The starting design was a 68-residue minibinder modelled against a DUF2777 domain-containing protein from Bacillaceae.

Target sequence: MASSLRKKLLHTQERSCMTGNICSFEGEWLFFEEDADEGKLVDTMDLSEMQVFNDGKWTHAIWLSEGKIKIESKELFLTDSHMIRIRRRLPFAFEQLLRSLDDDSFIRFTGELNQLGYSIYDCIYCYNHLLFTNKKLKTACTSFYQFDNEDSICGVQHHCLPTDQILDRFEFTTSHGKRSILMLKK

Starting binder: MRRKILNDLIDKIYRMVERLREEFGADVRLHVSDDTITIIFNDKEFVFDKDQLQKVIELLEQILFLLQ

Predicted starting complex, target first:
């Protein structure tokens, strides 16, 4: 039940996908997001949830190789007129943070972030000190995350106390001066 | 093409590890097998599949930030 809610929340996050086209340029396959002035190498992207706009709807597509894709039961070659949708990649350190939260904590963190106008997929910078904590030490650690929703920026300071009563304190501050504090207890 | 950038990414990873060891005295080690790449930092191991080279670089950047 809670795991289903986490998956649903992830799939409904704003700006979770990039829309654009894929084309061959100088022997390389590049994805060009709509308003982007530079392409990204397809080889570096996660295409597992790739979609193509076909017959008025977004249809799951499987990348086979060298511009060839499979849609439902047929294969075709992509052209620069095909609209493609790809899920955004999360920074490694931020992904590790999210995996470390139980489902309730994840939902509450994401809910607070969304209430401020930001999505999980808005994360543009993450320093996650928890990757390096020694569980035997009783030291507080601080992590920092930064989100950009294309209008404003939200910074998050995350304080973790590795004690018997593990406590996560997230302090959100937006570029417009709004502040919020979320306290999570294991 | 040669943008089978695997070799270039692996070279970058080796260079980042050597930088961490030489410039910061960090206890960081790299182990490469047929299927995985492992970063050992102090007492912690981070294991990656060989198709996750960008994640290895991102981890090394986290370590660099920690030591600065």
């Amino acid at each position: 039940m809670a795991s289903s809610l986490r998956k649903k929340l992830l799939h409904t996050q704003e700006r979770s996908c990039m829309t654009g086209n894929i084309c061959s340029f100088e022997g390389e396959w590049l994805f060009f997001e709509e308003d982007a002035d530079e392409g990204k190498l397809v080889d570096t992207m996660d295409l597992s949830e790739m979609q193509v706009f076909n017959d008025g709807k977004w249809t799951h597509a499987i990348w086979l190789s060298e511009g060839k894709i499979k849609i439902e039961s047929k294969e075709l070659f992509l052209t620069d007129s095909h609209m493609i949708r790809i899920r955004r990649r999360l920074p490694f350190a931020f992904e590790q943070l999210l995996r470390s939260l139980d489902d309730d904590s994840f939902i509450r963190f994401t809910g607070e972030l969304n209430q401020l106008g930001y999505s999980i997929y808005d994360c543009i910078y993450c320093y996650n000190h928890l990757l390096f904590t020694n569980k035997k030490l009783k030291t507080a650690c601080t992590s920092f995350y930064q989100f950009d929703n294309e209008d404003s920026i939200c910074g998050v300071q995350h304080h973790c106390l590795p004690t018997d009563q593990i406590l996560d304190r997230f302090e959100f501050t937006t570029s417009h001066g709004k502040r919020s504090i979320l306290m999570l207890k294991k | 093409m040669r943008r089978k950038i695997l070799n270039d990414l692996i070279d970058k990873i080796y260079r980042m590890v050597e930088r961490l060891r030489e410039e910061f005295g960090a206890d960081v080690r790299l182990h490469v097998s047929d299927d995985t790449i492992t970063i050992i930092f102090n007492d912690k191991e981070f294991v990656f599949d060989k198709d996750q080279l960008q994640k290895v670089i991102e981890l090394l950047e986290q370590i660099l930030f920690l030591l600065q």

The binder's second helix and two of its strands lay against the target's Phe92 and its stretch from Cys126 to Phe132, with salt bridges to the target's Arg89 and Glu95. All structures and binding outcomes here were predicted, with no experiments behind them. Each variant was built on and compared with the template, meaning the best design so far.

## Variant 1: F48V/K55I/E58F/L66I

Binder Phe48, Lys55 and Glu58 touched the target's Phe92, the latter two also pairing with its Glu95 and Arg89 respectively. Leu66 met its Tyr127 and Phe132. The predicted effect on affinity was strongly detrimental. No reliable pose emerged; removing both salt bridges may have contributed.

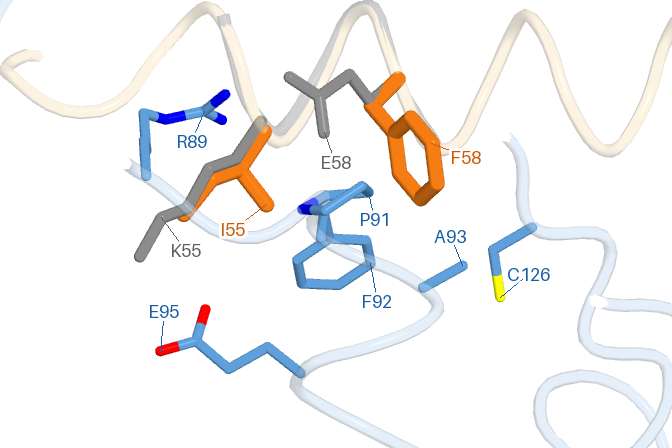
E58F and K55I overlaid on the earlier pose near target Arg89, Phe92 and Glu95, with old side chains gray, new ones orange and target residues blue. The close-ups each come from a single predicted structure, whose polar contacts are dashed; the text goes by what most predictions agree on, which may be fewer bonds.

## Variant 2: F41M

Binder Phe41 rested on the target's Phe132. Methionine likely made a much looser binder, which could not be placed with confidence. A flexible chain, though still hydrophobic, was probably a poor replacement for a rigid ring.

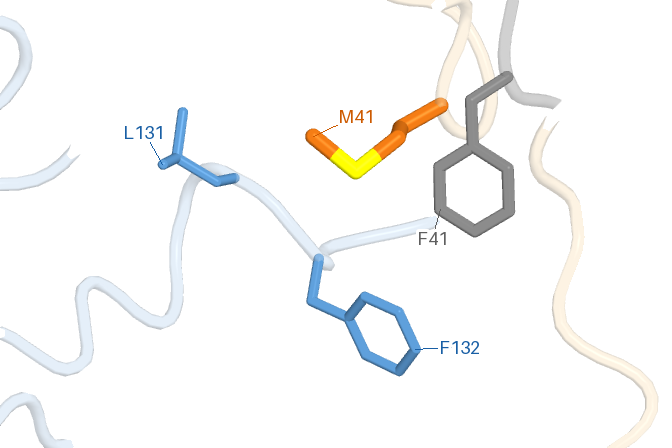
F41M beside target Leu131 and Phe132.

## Variant 3: K44G/E58P/L59I/F65W

Binder Lys44 hydrogen-bonded to the target's Leu131 backbone and touched its Phe132. Glu58 paired with target Arg89, Leu59 contacted Phe92 and Phe132, and Phe65 met Tyr127. The predicted grip loosened sharply, leaving no dependable pose. Proline in a helix and glycine in a strand could both have destabilized the fold.

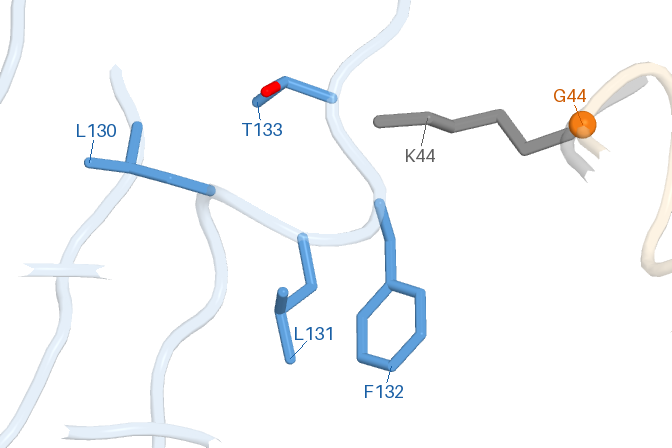
K44G overlaid on the earlier pose by target Leu131, Phe132 and Thr133.

## Variant 4: E58K/F65L/L66Y

Binder Glu58 was salt-bridged to the target's Arg89, while Phe65 and Leu66 shared its Tyr127. These substitutions greatly reduced predicted binding, and the complex was uncertain. Lysine facing arginine suggested repulsion, although the three changes could not be separated.

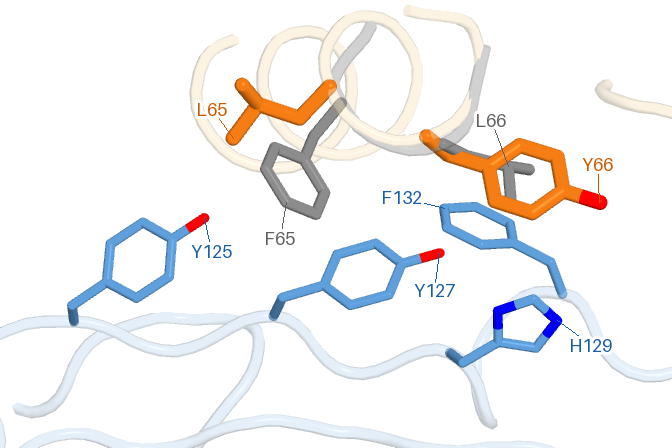
L66Y and F65L overlaid on the earlier pose near target Tyr127, His129 and Phe132.

## Variant 5: E58R/F65P/L66I

The same binder positions changed, Glu58 opposite target Arg89 and Phe65 and Leu66 against target Tyr127. The expected effect on affinity was severely detrimental, with no convincing pose. Charge reversal and a helix-breaking proline were both plausible causes.

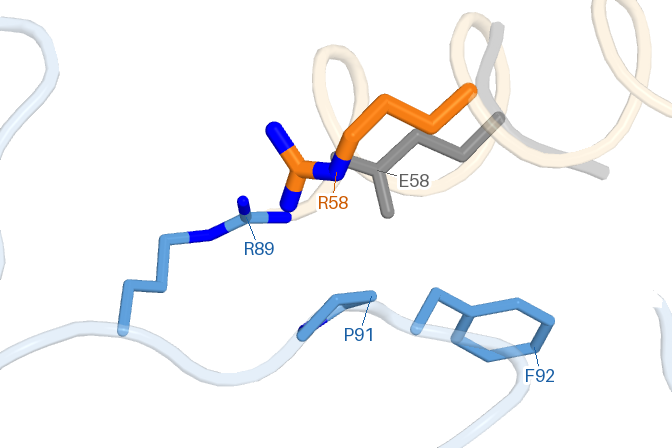
E58R overlaid on the earlier pose by target Arg89, Pro91 and Phe92.

## Variant 6: F46I/E58S/Q62F/L66F

Binder Phe46 touched the target's Leu131 and Phe132, Glu58 its Arg89, and Leu66 its Tyr127 and Phe132. Gln62 hydrogen-bonded to the target backbone at Cys126 and Asn128. The result was likely a far looser binder, with no trustworthy placement. Phenylalanine could not supply glutamine's side-chain hydrogen bonds, one of several possible explanations.

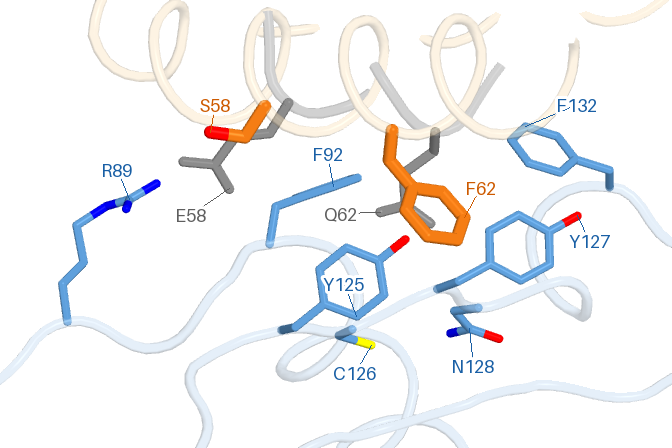
Q62F and E58S overlaid on the earlier pose near target Arg89, Phe92, Cys126 and Asn128.

## Variant 7: E58M

Besides pairing with the target's Arg89, binder Glu58 touched its Phe92 and hydrogen-bonded to that residue's backbone. The modelled grip loosened drastically, and the pose became unreliable. Methionine is similar in length but uncharged, so this lone substitution suggested that the carboxylate mattered. Its loss may also have hurt the earlier variants that replaced Glu58.

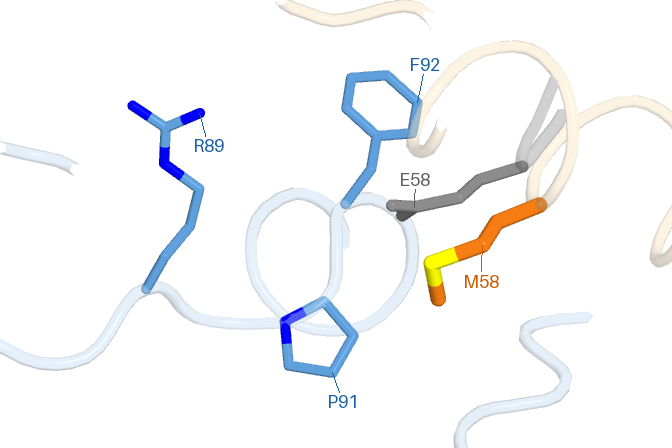
E58M beside target Arg89, Pro91 and Phe92.

## Variant 8: K55N

Binder Lys55 lay against the target's Phe92 and formed a salt bridge with its Glu95. K55N boosted predicted binding and became the template. Asn55 gave up that bridge, kept Phe92 and hydrogen-bonded to target Arg89. Binder Gln54 also reached Arg89, and Met1 reached target Gly27. A neutral amide probably suited the neighboring arginine better than another positive charge.

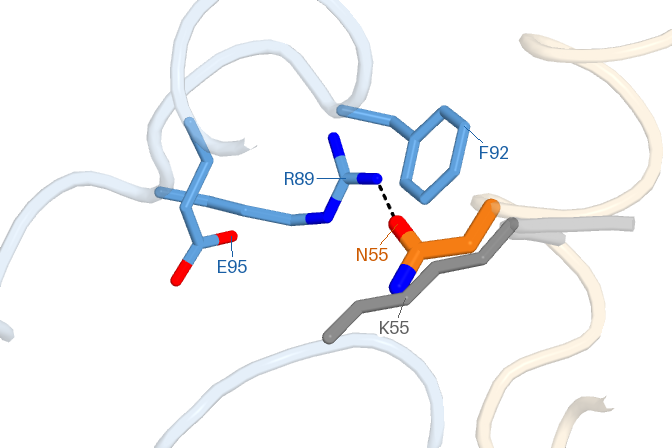
K55N among target Arg89, Phe92 and Glu95.

## Variant 9: R2N/Q62N/L66F

In the template, binder Arg2 paired with the target's Asp43. Gln62 bonded to the target's Cys126 and Asn128 backbone and touched its Ala93, while Leu66 met its Tyr127 and Phe132. The predicted effect on affinity was beneficial, and all three were kept.

Asn2 had no steady partner. Asn62 lost Ala93 but retained both hydrogen bonds, and Phe66 added target His129. Binder Met1 left Gly27, and Glu58 stopped packing against Phe92. A shorter amide and a broader ring may have fitted this aromatic patch better, though neither was tested alone.

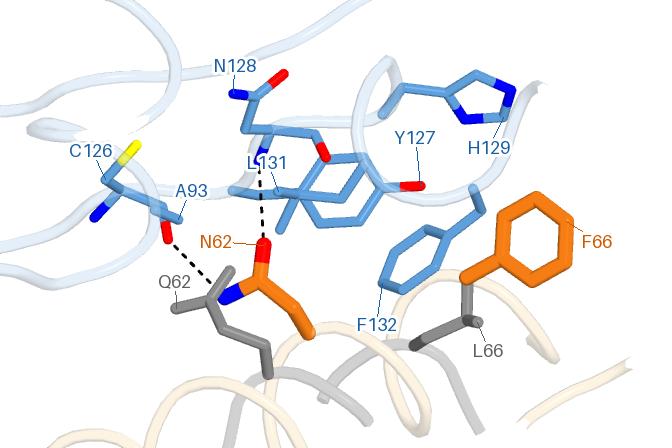
Q62N and L66F near target Cys126, Tyr127, Asn128, His129 and Phe132.

## Variant 10: F46L

Binder Phe46 sat against the target's Phe132. Leucine likely made the binder much looser than the template, and no clear pose remained. As at position 41, hydrophobicity alone seemed insufficient where a ring had been.

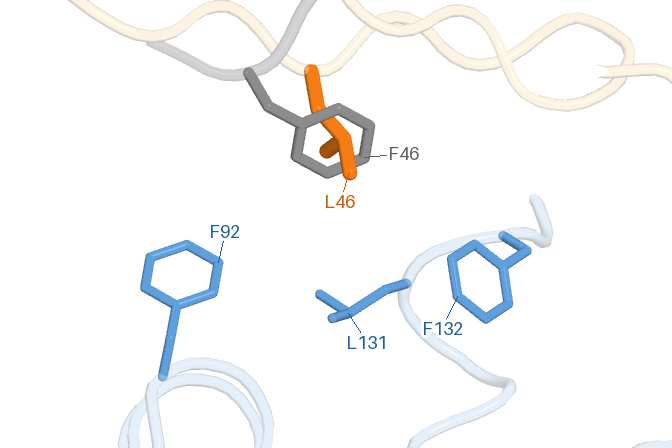
F46L near target Phe92, Leu131 and Phe132.

## Variant 11: R3T/I5A/L9Y

Binder Arg3, Ile5 and Leu9, all in the first helix, had no lasting target contacts. The predicted grip neither tightened nor loosened appreciably, so the template stayed. Ala5 grazed the target's Leu41, Tyr9 brushed its Thr44, and Thr3 remained unengaged. Binder Phe46 also lost contact with Phe132. The substituted positions were probably too peripheral to matter much.

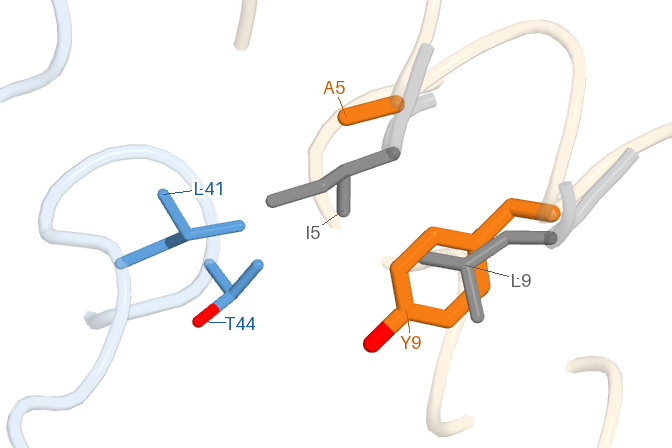
I5A and L9Y by target Leu41 and Thr44, with the old binder overlaid on the new pose.

## Variant 12: L9Y/F46W/E58D/F65V

Binder Leu9 had no steady partner, Phe46 touched the target's Phe132, Glu58 bonded to its Arg89 and Phe92, and Phe65 met its Tyr127 and Phe144. Together the substitutions boosted predicted binding, giving a new template.

Trp46 spanned Phe92 and Phe132. Asp58 preserved the salt bridge and backbone hydrogen bond while packing against Phe92. Val65 kept only Tyr127, and Tyr9 skimmed target Thr44. Elsewhere in the binder, Asn42 bonded to the Phe132 backbone, Lys44 packed against target Leu131, and Leu59 left Phe132. A larger ring and a shorter acid plausibly improved the fit, but credit belonged to the set.

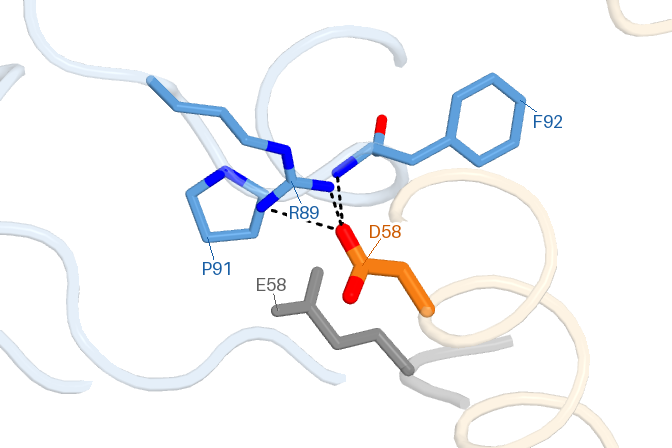
E58D beside target Arg89, Pro91 and Phe92.

## Variant 13: N42F/L59M/N62V

Binder Asn42 hydrogen-bonded to the target backbone at Phe132, and Asn62 at Cys126 and Asn128; Leu59 touched target Phe92. The computed effect on affinity was heavily detrimental, with no credible pose. Replacing both amides with nonpolar groups may have left target backbone atoms without partners.

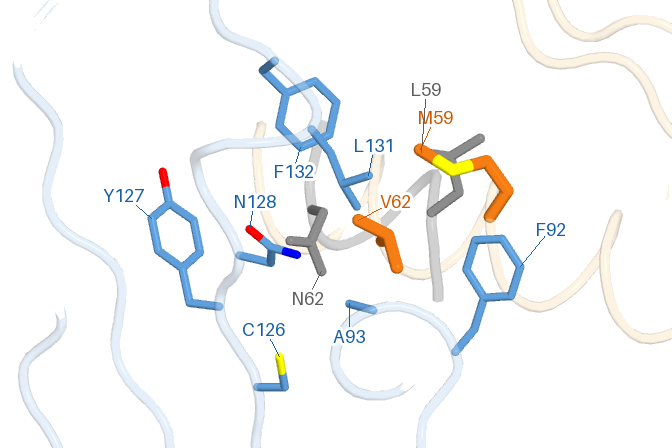
N62V and L59M near target Phe92, Cys126, Asn128 and Phe132.

## Variant 14: F41N/D58F/I63V/V65A

Binder Phe41 and Ile63 contacted the target's Phe132, Asp58 paired with its Arg89, and Val65 met its Tyr127. This likely produced a far looser binder, whose position was unresolved. Losing the ring at 41 and the acid at 58 echoed variants 2 and 7.

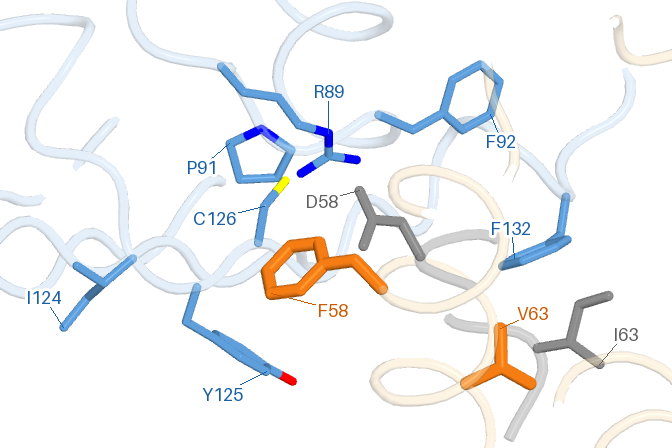
D58F and I63V overlaid on the earlier pose near target Arg89, Phe92 and Phe132.

## Variant 15: N2H/N62Q/I63S

Binder Asn2 now made a backbone hydrogen bond with the target's Asp43. Asn62 held the target's Cys126 and Asn128 backbone, and Ile63 touched its Phe132. The predicted grip loosened greatly. Yet His2 touched Asp43, Gln62 kept both hydrogen bonds and regained target Ala93, and Ser63 still met Phe132. The contacts hardly explained the drop, though small, polar serine may have covered that ring poorly.

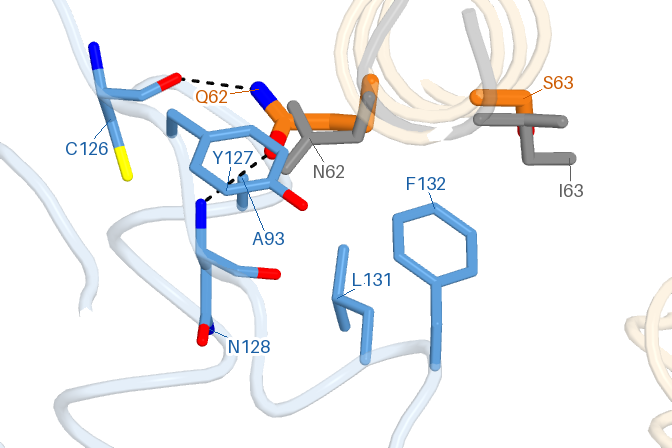
N62Q and I63S near target Ala93, Cys126, Asn128 and Phe132.

## Variant 16: M1H/N42L/L59W/I63K

Binder Met1 touched the target's Asp43, Asn42 and Ile63 engaged its Phe132, and Leu59 met its Phe92. These substitutions sharply reduced predicted binding, and no firm pose was found. Crowding by tryptophan, a buried lysine charge or the missing amide could each have contributed.

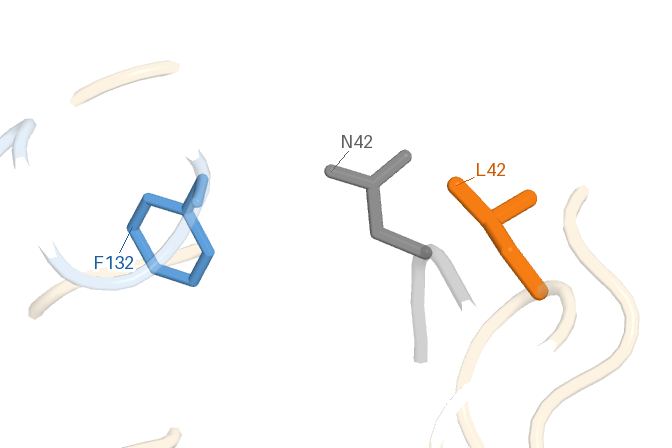
N42L overlaid on the earlier pose beside target Phe132.

## The final design

Variant 12 was the best overall, carrying R2N/L9Y/F46W/K55N/E58D/Q62N/F65V/L66F. It was predicted to bind far better than the start, with a confidently modelled interface.

Final binder: MNRKILNDYIDKIYRMVERLREEFGADVRLHVSDDTITIIFNDKEWVFDKDQLQNVIDLLENILVFLQ

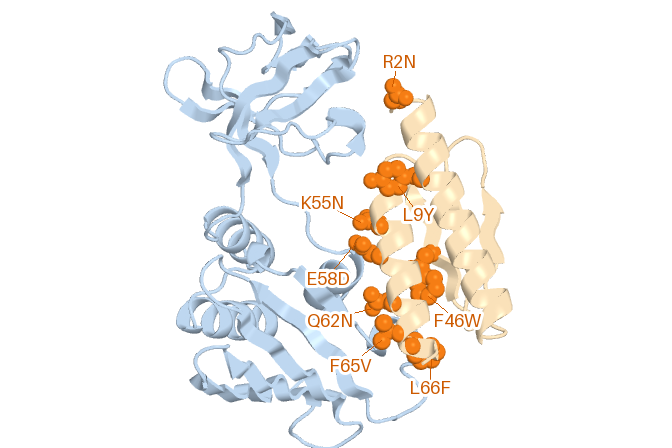
The final complex, target pale blue and binder pale orange, with side chains that differ from the start as orange spheres.

The predictions favored hydrophobic cover for the target's Phe92, Tyr127 and Phe132. Single substitutions supported aromatic rings at binder positions 41 and 46, while Phe48, Leu59, Ile63, Val65 and Phe66 completed the patch on less direct evidence. The target's Arg89 was best served by an acid at binder position 58 and asparagine at 55. An amide at 62, asparagine in the best design, met the target's Cys126 and Asn128 backbone, and binder Asn42 and Lys44 bonded along its Leu131 to Thr133 backbone.

The predictions argued most clearly against removing the acid at 58 or the rings at 41 and 46. Prolines in the second helix, nonpolar residues at 42 or 62, and polar residues at 63 also looked unfavorable, though each appeared only alongside other changes.